# Study Guide: Nanobody Changes Against an HTH IclR-Type Domain

The target is the HTH iclR-type domain-containing protein from Sphingopyxis.

Target sequence: MFDPDREKPSADYLLRAMAIMKSMDAGANLISEISYATALPVTTVIRTAAILADDRIIKATLVGSDVELSFIRRGLPLQP

Starting nanobody, with both chains numbered sequentially as shown: QVQLVETGGGLVQPGGSLKLSCAASGSIISRYLVGWYRQAPGKQRELVATMITDGAIYSEDSVKGRFTISRDNAKNTVYLQMNSLKPEDTAVYYCNALGTTYPFREYWGQGTQVTVSS

This is the structural model for those sequences.
């Protein structure tokens, strides 16, 4: 049905991921808030979020009847 | 390739319940973004419910509190429990799976008809 992203799927993913993460940094953490802030459809936010979660960049948590995205925080000691 | 097969649709009276099943083959569905979409005649396909991660379920406002998505990884199957059905829930329901690693492949089932009518 939609093929606007067919030509460069990884580039389109990166742009959407950056927009989502910027909105989270600005305080829009619920999927509905992120969709509004980025002007991306809810389905696009969800699909991109699932990829980010699989890469362990974010986690998704049920909050009431919505889903909150948050960055996965790690103590990052210098490692060899 | 992943194949998705929906079952469980049918005719039901308002206020009734149905449970849709989506059996996956060809890959382990537990590593996919799974969801249910629906399309009523003359309307665009819309998201019904999706499971972003185990425990993080998103549902459209019109079905919140009535529809629940779930997954049985041992059976490689996704479900949609539909309660308190209304005539406006009448649609073809589609199972969807989206790969979360490159190349982000997307799979759809053939759809199952749900009709809510007196």
């Amino acid at each position: 049905m939609f093929d606007p992203d067919r030509e460069k799927p990884s580039a389109d993913y990166l742009l959407r991921a950056m927009a989502i993460m910027k909105s989270m940094d600005a305080g829009a953490n619920l999927i509905s808030e992120i969709s509004y802030a980025t002007a991306l459809p809810v389905t696009t936010v969800i699909r991109t979020a699932a990829i980010l979660a699989d890469d362990r960049i974010i986690k998704a948590t049920l909050v009431g009847s919505d889903v909150e995205l948050s960055f996965i925080r790690r103590g990052l000691p210098l490692q060899p | 390739q992943v194949q998705l097969v929906e079952t469980g649709g049918g005719l039901v009276q308002p206020g009734g319940s149905l449970k849709l099943s989506c059996a996956a083959s060809g890959s382990i569905i537990s590593r996919y973004l799974v969801g249910w979409y629906r399309q009523a005649p003359g309307k665009q396909r819309e998201l019904v419910a999706t499971m972003i991660t185990d425990g993080a379920i998103y549902s459209e406002d019109s079905v919140k509190g009535r529809f629940t998505i779930s997954r049985d990884n041992a059976k490689n199957t996704v479900y949609l429990q539909m309660n308190s059905l209304k005539p406006e829930d009448t649609a073809v329901y589609y199972c969807n799976a989206l790969g979360t690693t490159y190349p982000f492949r997307e799979y759809w089932g053939q759809g199952t008809q749900v009709t809510v009518s007196s």

All structures here are computed, and each effect comes from comparing a prediction model's scores for the interfaces; nothing has been measured.

## Step 1: R31H, T50Y and L98Y

What happens when the starting nanobody takes three changes together: R31H in CDR1, T50Y in CDR2 and L98Y in CDR3?

Result: The trio is predicted to weaken binding by a large margin, so the start remains the parent sequence. There, the binder's Arg31 only grazes the target's Asp54, Thr50 rests against the target's Ile46, and Leu98 lies on the target's Arg47. With the changes, the model cannot place the binder with confidence, so the new side chains have no contacts worth reading. Histidine usually carries less positive charge than arginine, which may matter near an aspartate, but no single change can be blamed.

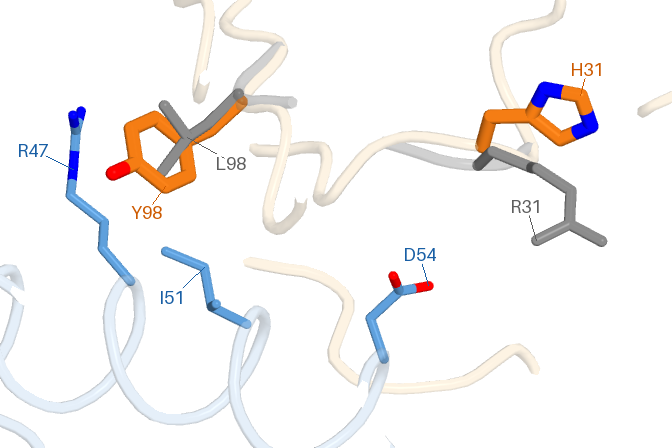
Close-up of R31H and L98Y near target residues Arg47, Ile51 and Asp54, with the variant laid onto the earlier pose; old side chains are gray, new ones orange and target residues blue. Here and below, any dashes link polar atoms that lie close in one sampled model; only those that persist from model to model count as bonds in the text.

## Step 2: I52L

Ile52 sits in CDR2. What does I52L, a swap between two greasy side chains of equal size, do to the parent sequence?

Result: The variant is a far poorer predicted binder, and the parent sequence stands. Ile52 packs against the target's Ile46, Ala50 and Val67. With Leu52, the model loses its confident placement altogether. Since size and greasiness barely change, the likely issue is shape: leucine branches at a different point along the side chain.

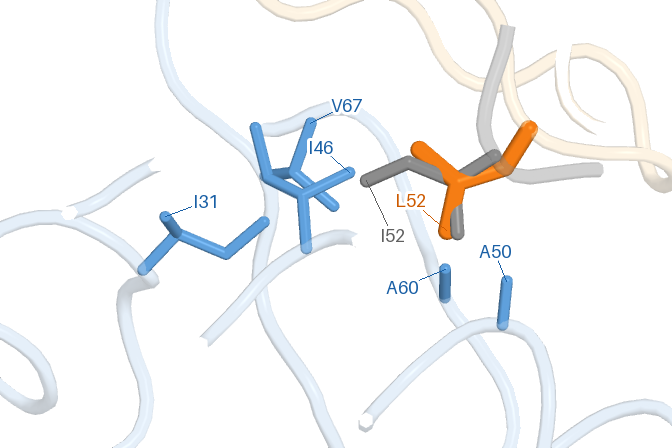
Close-up of I52L with target residues Ile31, Ile46, Ala50, Ala60 and Val67.

## Step 3: L33Y

Leu33 belongs to CDR1. How does the parent sequence respond to L33Y?

Result: Affinity is expected to fall sharply, and the change is not kept. Leu33 nestles against the target's Ile46, Arg47 and Ala50, while the Tyr33 variant yields no dependable pose. Tyrosine is bulkier and adds a polar hydroxyl, so it may simply not fit where leucine does.

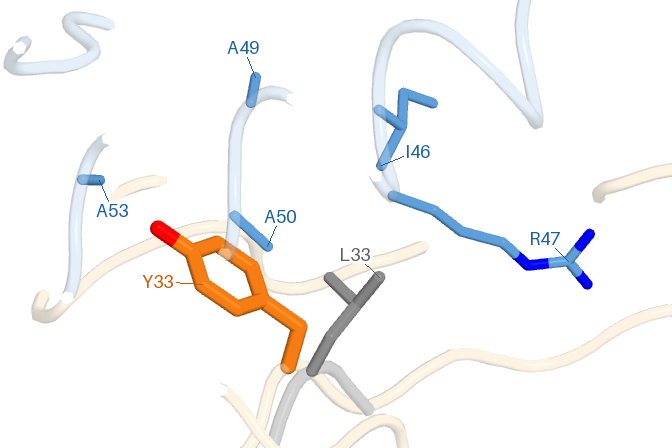
Close-up of L33Y with target residues Ile46, Arg47, Ala49, Ala50 and Ala53.

## Step 4: I52F

Position 52 in CDR2 comes up again, this time with an aromatic ring. What does I52F do?

Result: The predicted effect is negative, though less severe than for I52L, and Ile52 stays. Phe52 still touches the target's Ile46 and Ala50 and adds Ala49 and Ala60, but it gives up Val67, and the whole binder shifts. The larger ring probably cannot be housed without that movement.

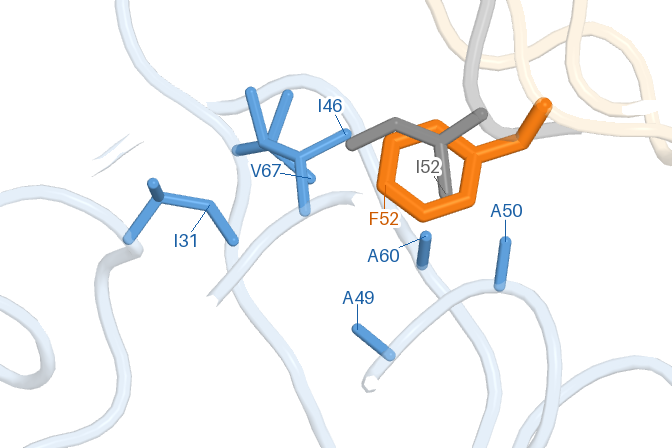
Close-up of I52F with target residues Ile31, Ile46, Ala49, Ala50, Ala60 and Val67.

## Step 5: A56V, L98Y and Y102P

Three changes arrive together: A56V in CDR2, then L98Y and Y102P in CDR3. What is their joint effect?

Result: Together they are predicted to strengthen binding, and all three enter the parent sequence. Ala56 touches only the target's Ala60, whereas Val56 also reaches Leu62 and Val67. Tyr98 stays on the target's Arg47, as Leu98 did. Tyr102 merely skims the target's Ser10, and Pro102 makes no lasting contact. Nearby, the binder's Asn96 gains a hydrogen bond to Arg47, while Thr100 loses one to the target's Asp54. Valine's extra greasy surface may help, but this step cannot divide the credit.

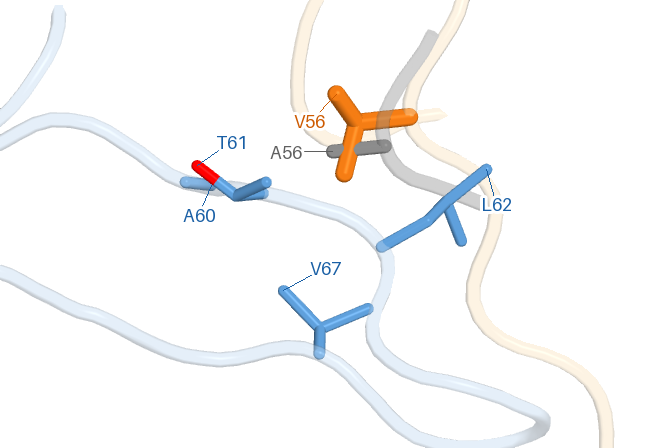
Close-up of A56V with target residues Ala60, Thr61, Leu62 and Val67.

## Step 6: Y98L

The parent sequence now carries Val56, Tyr98 and Pro102. What happens if Y98L restores leucine at that one CDR3 position?

Result: The variant is less likely to bind, by the model, so Tyr98 stays. Leu98 still lies on the target's Arg47, and the binder's Thr100 even regains its hydrogen bond to Asp54, but Leu33 loses its contact with the target's Ile46. An aromatic ring probably suits the positively charged arginine better than leucine does. Because this change is made alone, it does show that Tyr98 helps in this setting.

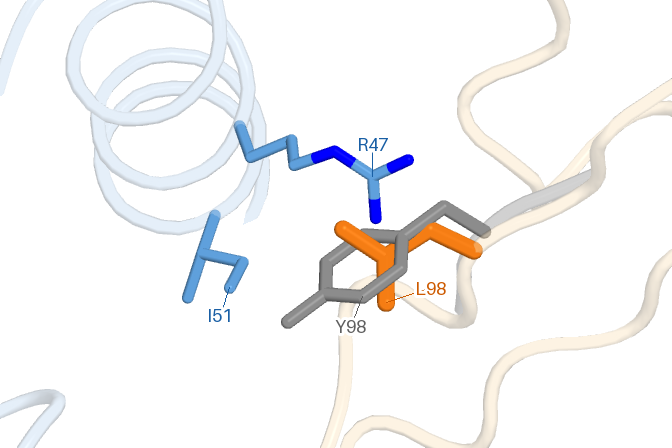
Close-up of Y98L with target residues Arg47 and Ile51.

## Step 7: E106D

Glu106, in CDR3, forms a salt bridge with the target's Arg47. What does the shorter acid in E106D do?

Result: It makes a better predicted binder, and Asp106 joins the parent sequence. The salt bridge to Arg47 survives, although the binder's Tyr37 loses its hydrogen bond to that same arginine. The negative charge is clearly retained, and the shorter side chain may suit the spacing better, but the contacts alone do not explain the gain.

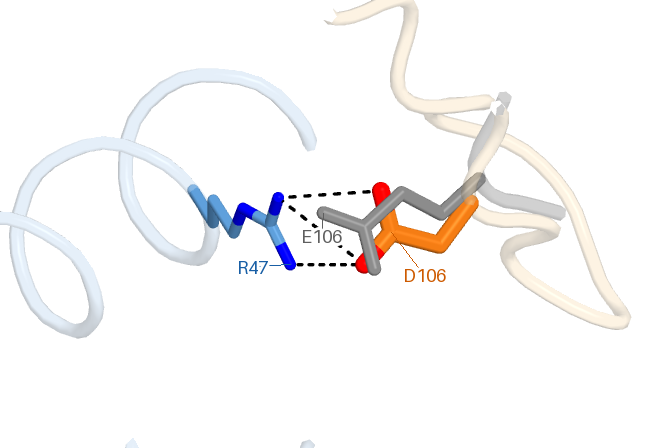
Close-up of E106D with target residue Arg47.

## Step 8: T50L and V56F

Both changes fall in CDR2, and both add greasy bulk. What do T50L and V56F do together?

Result: Binding is predicted to weaken greatly, and neither change is kept. Leu50 holds the contact with the target's Ile46 that Thr50 had. Phe56 keeps Ala60, Thr61 and Leu62 but loses Val67. The binder's neighbors suffer too: Leu33 comes away from the target's Ala50, and Tyr58 from Ile31 and Val67. The added bulk may be pushing those neighbors off, though the pair cannot be separated.

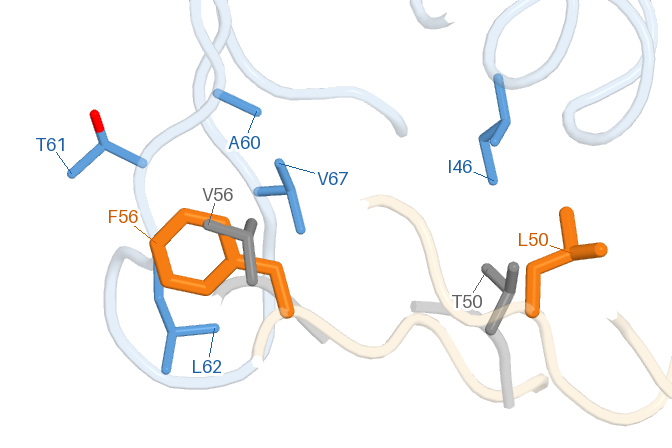
Close-up of T50L and V56F with target residues Ile46, Ala60, Thr61, Leu62 and Val67.

## Step 9: L33V, V56E and F104N

One change is made in each CDR: L33V, V56E and F104N. How does the parent sequence fare with all three?

Result: The trio is a much poorer predicted binder and is dropped. Val33 only brushes the target's Ile46 and Ala50, and no longer meets Arg47. Glu56 keeps Ala60, Thr61 and Val67 but loses Leu62. Phe104 packs on the target's Tyr13 and Ile51, while Asn104 just grazes Pro9 and Ile51. The binder's Ile52 and Tyr58 also both lose Val67, though Ile52 gains Ala50. Placing a charge and a polar group on greasy surfaces probably hurts, but the blame is shared.

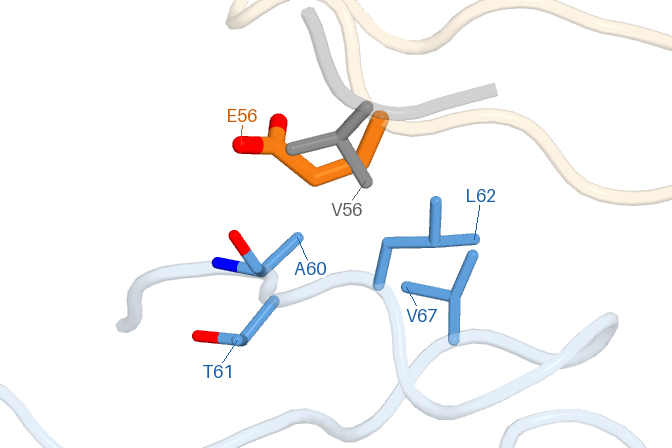
Close-up of V56E with target residues Ala60, Thr61, Leu62 and Val67.

## Step 10: T50Y

T50Y was one of three changes in Step 1. What does it do by itself in the current parent sequence?

Result: Affinity is expected to drop, so Thr50 remains. The contacts suggest otherwise: Tyr50 still packs on the target's Ile46 and gains a hydrogen bond to Arg47, as does the binder's Tyr37. Tyrosine's size may carry a cost that the contacts do not reveal.

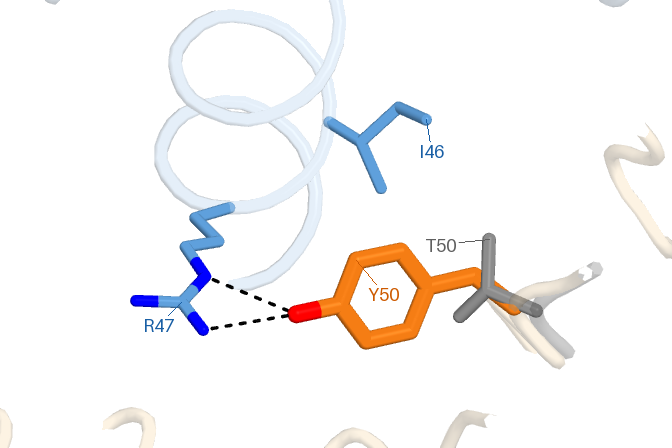
Close-up of T50Y with target residues Ile46 and Arg47.

## Step 11: V56A, Y98L and F104Y

What follows from V56A in CDR2 combined with Y98L and F104Y in CDR3?

Result: The predicted effect is strongly negative, and the parent sequence is unchanged. Ala56 keeps only the target's Ala60, losing Thr61, Leu62 and Val67. Leu98 keeps Arg47 but loses Ile51. Tyr104 holds Ile51 and picks up Pro9 but leaves Tyr13. A new hydrogen bond from the binder's Thr100 to Asp54 does not make up for this. Reduced greasy contact is a likely factor, with no way to rank the three.

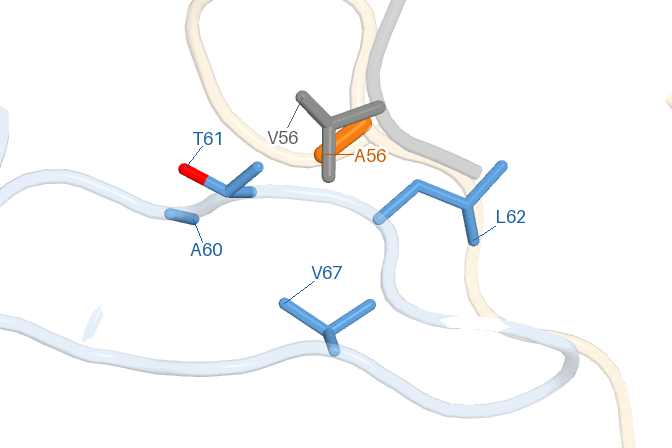
Close-up of V56A with target residues Ala60, Thr61, Leu62 and Val67.

## Step 12: Y58M, Y98Q and F104I

Three aromatic side chains are replaced at once: Y58M in CDR2, and Y98Q and F104I in CDR3. What is the effect?

Result: This variant is far less likely to bind, by the model, and is set aside. Tyr58 packs on the target's Ile31, Val42, Ile46 and Val67, Tyr98 on Arg47 and Ile51, and Phe104 on Tyr13 and Ile51. Afterward, no trustworthy pose remains. Losing three rings together probably matters, but the step cannot say which matters most.

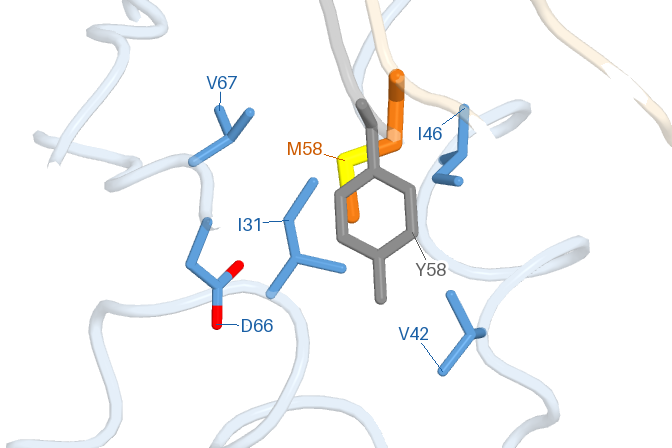
Close-up of Y58M with target residues Ile31, Val42, Ile46, Asp66 and Val67.

## Step 13: Y58F and Y98F

Here two tyrosines lose only their hydroxyls, through Y58F in CDR2 and Y98F in CDR3. Does the model notice?

Result: Predicted binding is essentially unchanged, and the parent sequence keeps its tyrosines. Phe58 touches the same four target residues as Tyr58, and Phe98 still packs on the target's Arg47 and Ile51. The rings, rather than the hydroxyls, probably do most of the work, unless two small effects cancel.

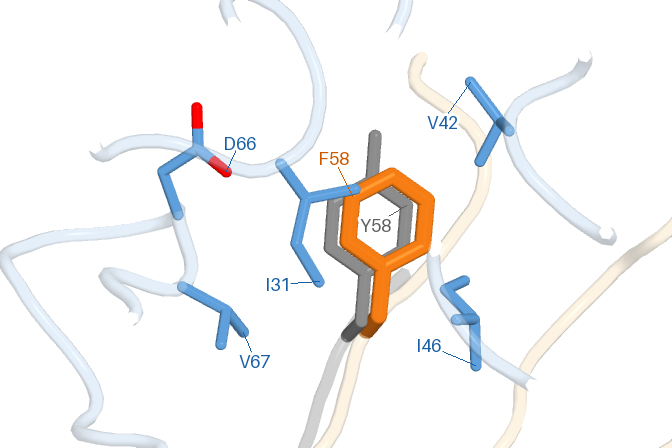
Close-up of Y58F with target residues Ile31, Val42, Ile46, Asp66 and Val67.

## Step 14: Y98E, T101R and F104G

CDR3 takes three changes: Y98E, T101R and F104G. How do they balance out?

Result: The combination is predicted to weaken binding severely, and none of it is kept. Glu98 forms a salt bridge with the target's Arg47 but loses Ile51. Arg101 replaces a threonine that hardly meets the target's Asp54, and gains a salt bridge to it. Gly104, however, has no steady contact where Phe104 had Tyr13 and Ile51, and the binder's Asn96 loses its hydrogen bond to Arg47. Glycine has no side chain to pack, a loss the new charges may not repay.

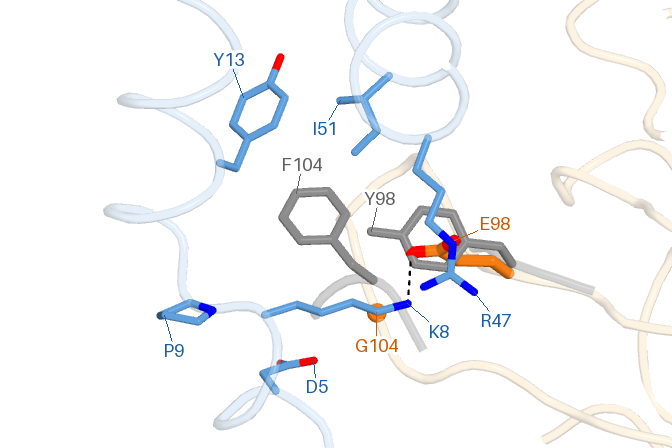
Close-up of Y98E and F104G with target residues Asp5, Lys8, Pro9, Tyr13, Arg47 and Ile51.

## Step 15: T100L and T101R

What happens when T101R returns, now paired with its CDR3 neighbor T100L?

Result: The pair is predicted to strengthen binding, and both changes join the parent sequence. Leu100 packs on the target's Ala50, Ile51 and Asp54, just as Thr100 did. Arg101 forms salt bridges with the target's Asp54 and Asp55, and the binder's Phe104 gains Pro9. Opposite charges offer a natural reason, but Leu100 may contribute as well.

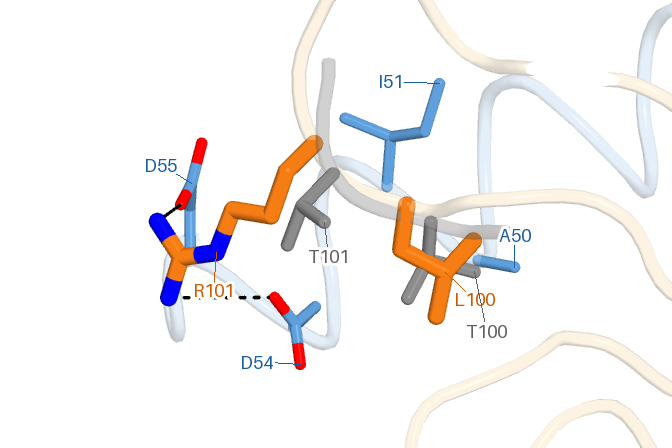
Close-up of T100L and T101R with target residues Ala50, Ile51, Asp54 and Asp55.

## Step 16: I52V and N96D

What do I52V in CDR2 and N96D in CDR3 do to the updated parent sequence?

Result: The model sees practically no difference, so the parent sequence stays as it is. Val52 only skims the target's Ile31, Ile46, Ala50 and Ala60, where Ile52 packs on Ile46 and Val67. Asp96 turns Asn96's hydrogen bond with the target's Arg47 into a salt bridge. The added charge pairing may offset the thinner packing.

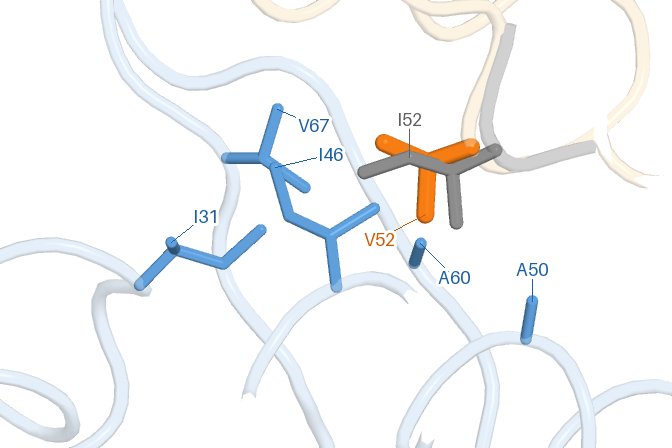
Close-up of I52V with target residues Ile31, Ile46, Ala50, Ala60 and Val67.

## The Best Design

The best design overall is the parent sequence from Step 15, carrying A56V, L98Y, T100L, T101R, Y102P and E106D. It is predicted to bind far better than the start, with a confidently modelled interface.

Final nanobody: QVQLVETGGGLVQPGGSLKLSCAASGSIISRYLVGWYRQAPGKQRELVATMITDGVIYSEDSVKGRFTISRDNAKNTVYLQMNSLKPEDTAVYYCNAYGLRPPFRDYWGQGTQVTVSS

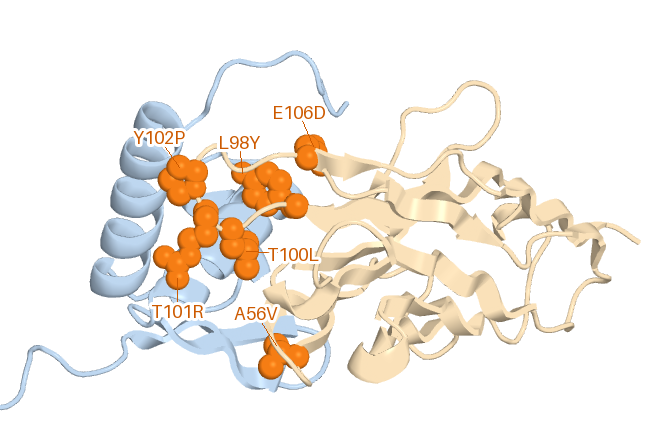
The whole final complex, with the target in pale blue, the binder in pale orange and the side chains that differ from the start as orange spheres.

## What This Target Wants from a Binder

The predictions favor a greasy center flanked by well-placed charges. Facing the target's Ile46, Ala50 and Val67, they favor leucine at binder position 33 and isoleucine at 52. Tyrosine at 33, and leucine or phenylalanine at 52, each do worse alone; valine at 52 is tolerated alongside N96D. Position 50 favors small threonine over tyrosine.

Valine looks suitable at 56, near the target's Ala60, Leu62 and Val67. Alanine, phenylalanine and glutamate there all appear in losing combinations, so the case against each is only suggestive. Position 58 favors an aromatic ring, as does 98 beside the target's Arg47, where leucine alone does worse. Phenylalanine at 104 is best left in place, although its replacements were only ever tried in groups.

For charge, aspartate at 106 is favored over glutamate for pairing with Arg47, and arginine at 101 faces the target's Asp54 and Asp55. That arginine succeeds beside Leu100 but does not rescue a variant lacking the rings at 98 and 104. The model therefore favors adding charges at the rim while avoiding bulk, polarity or lost rings in the core.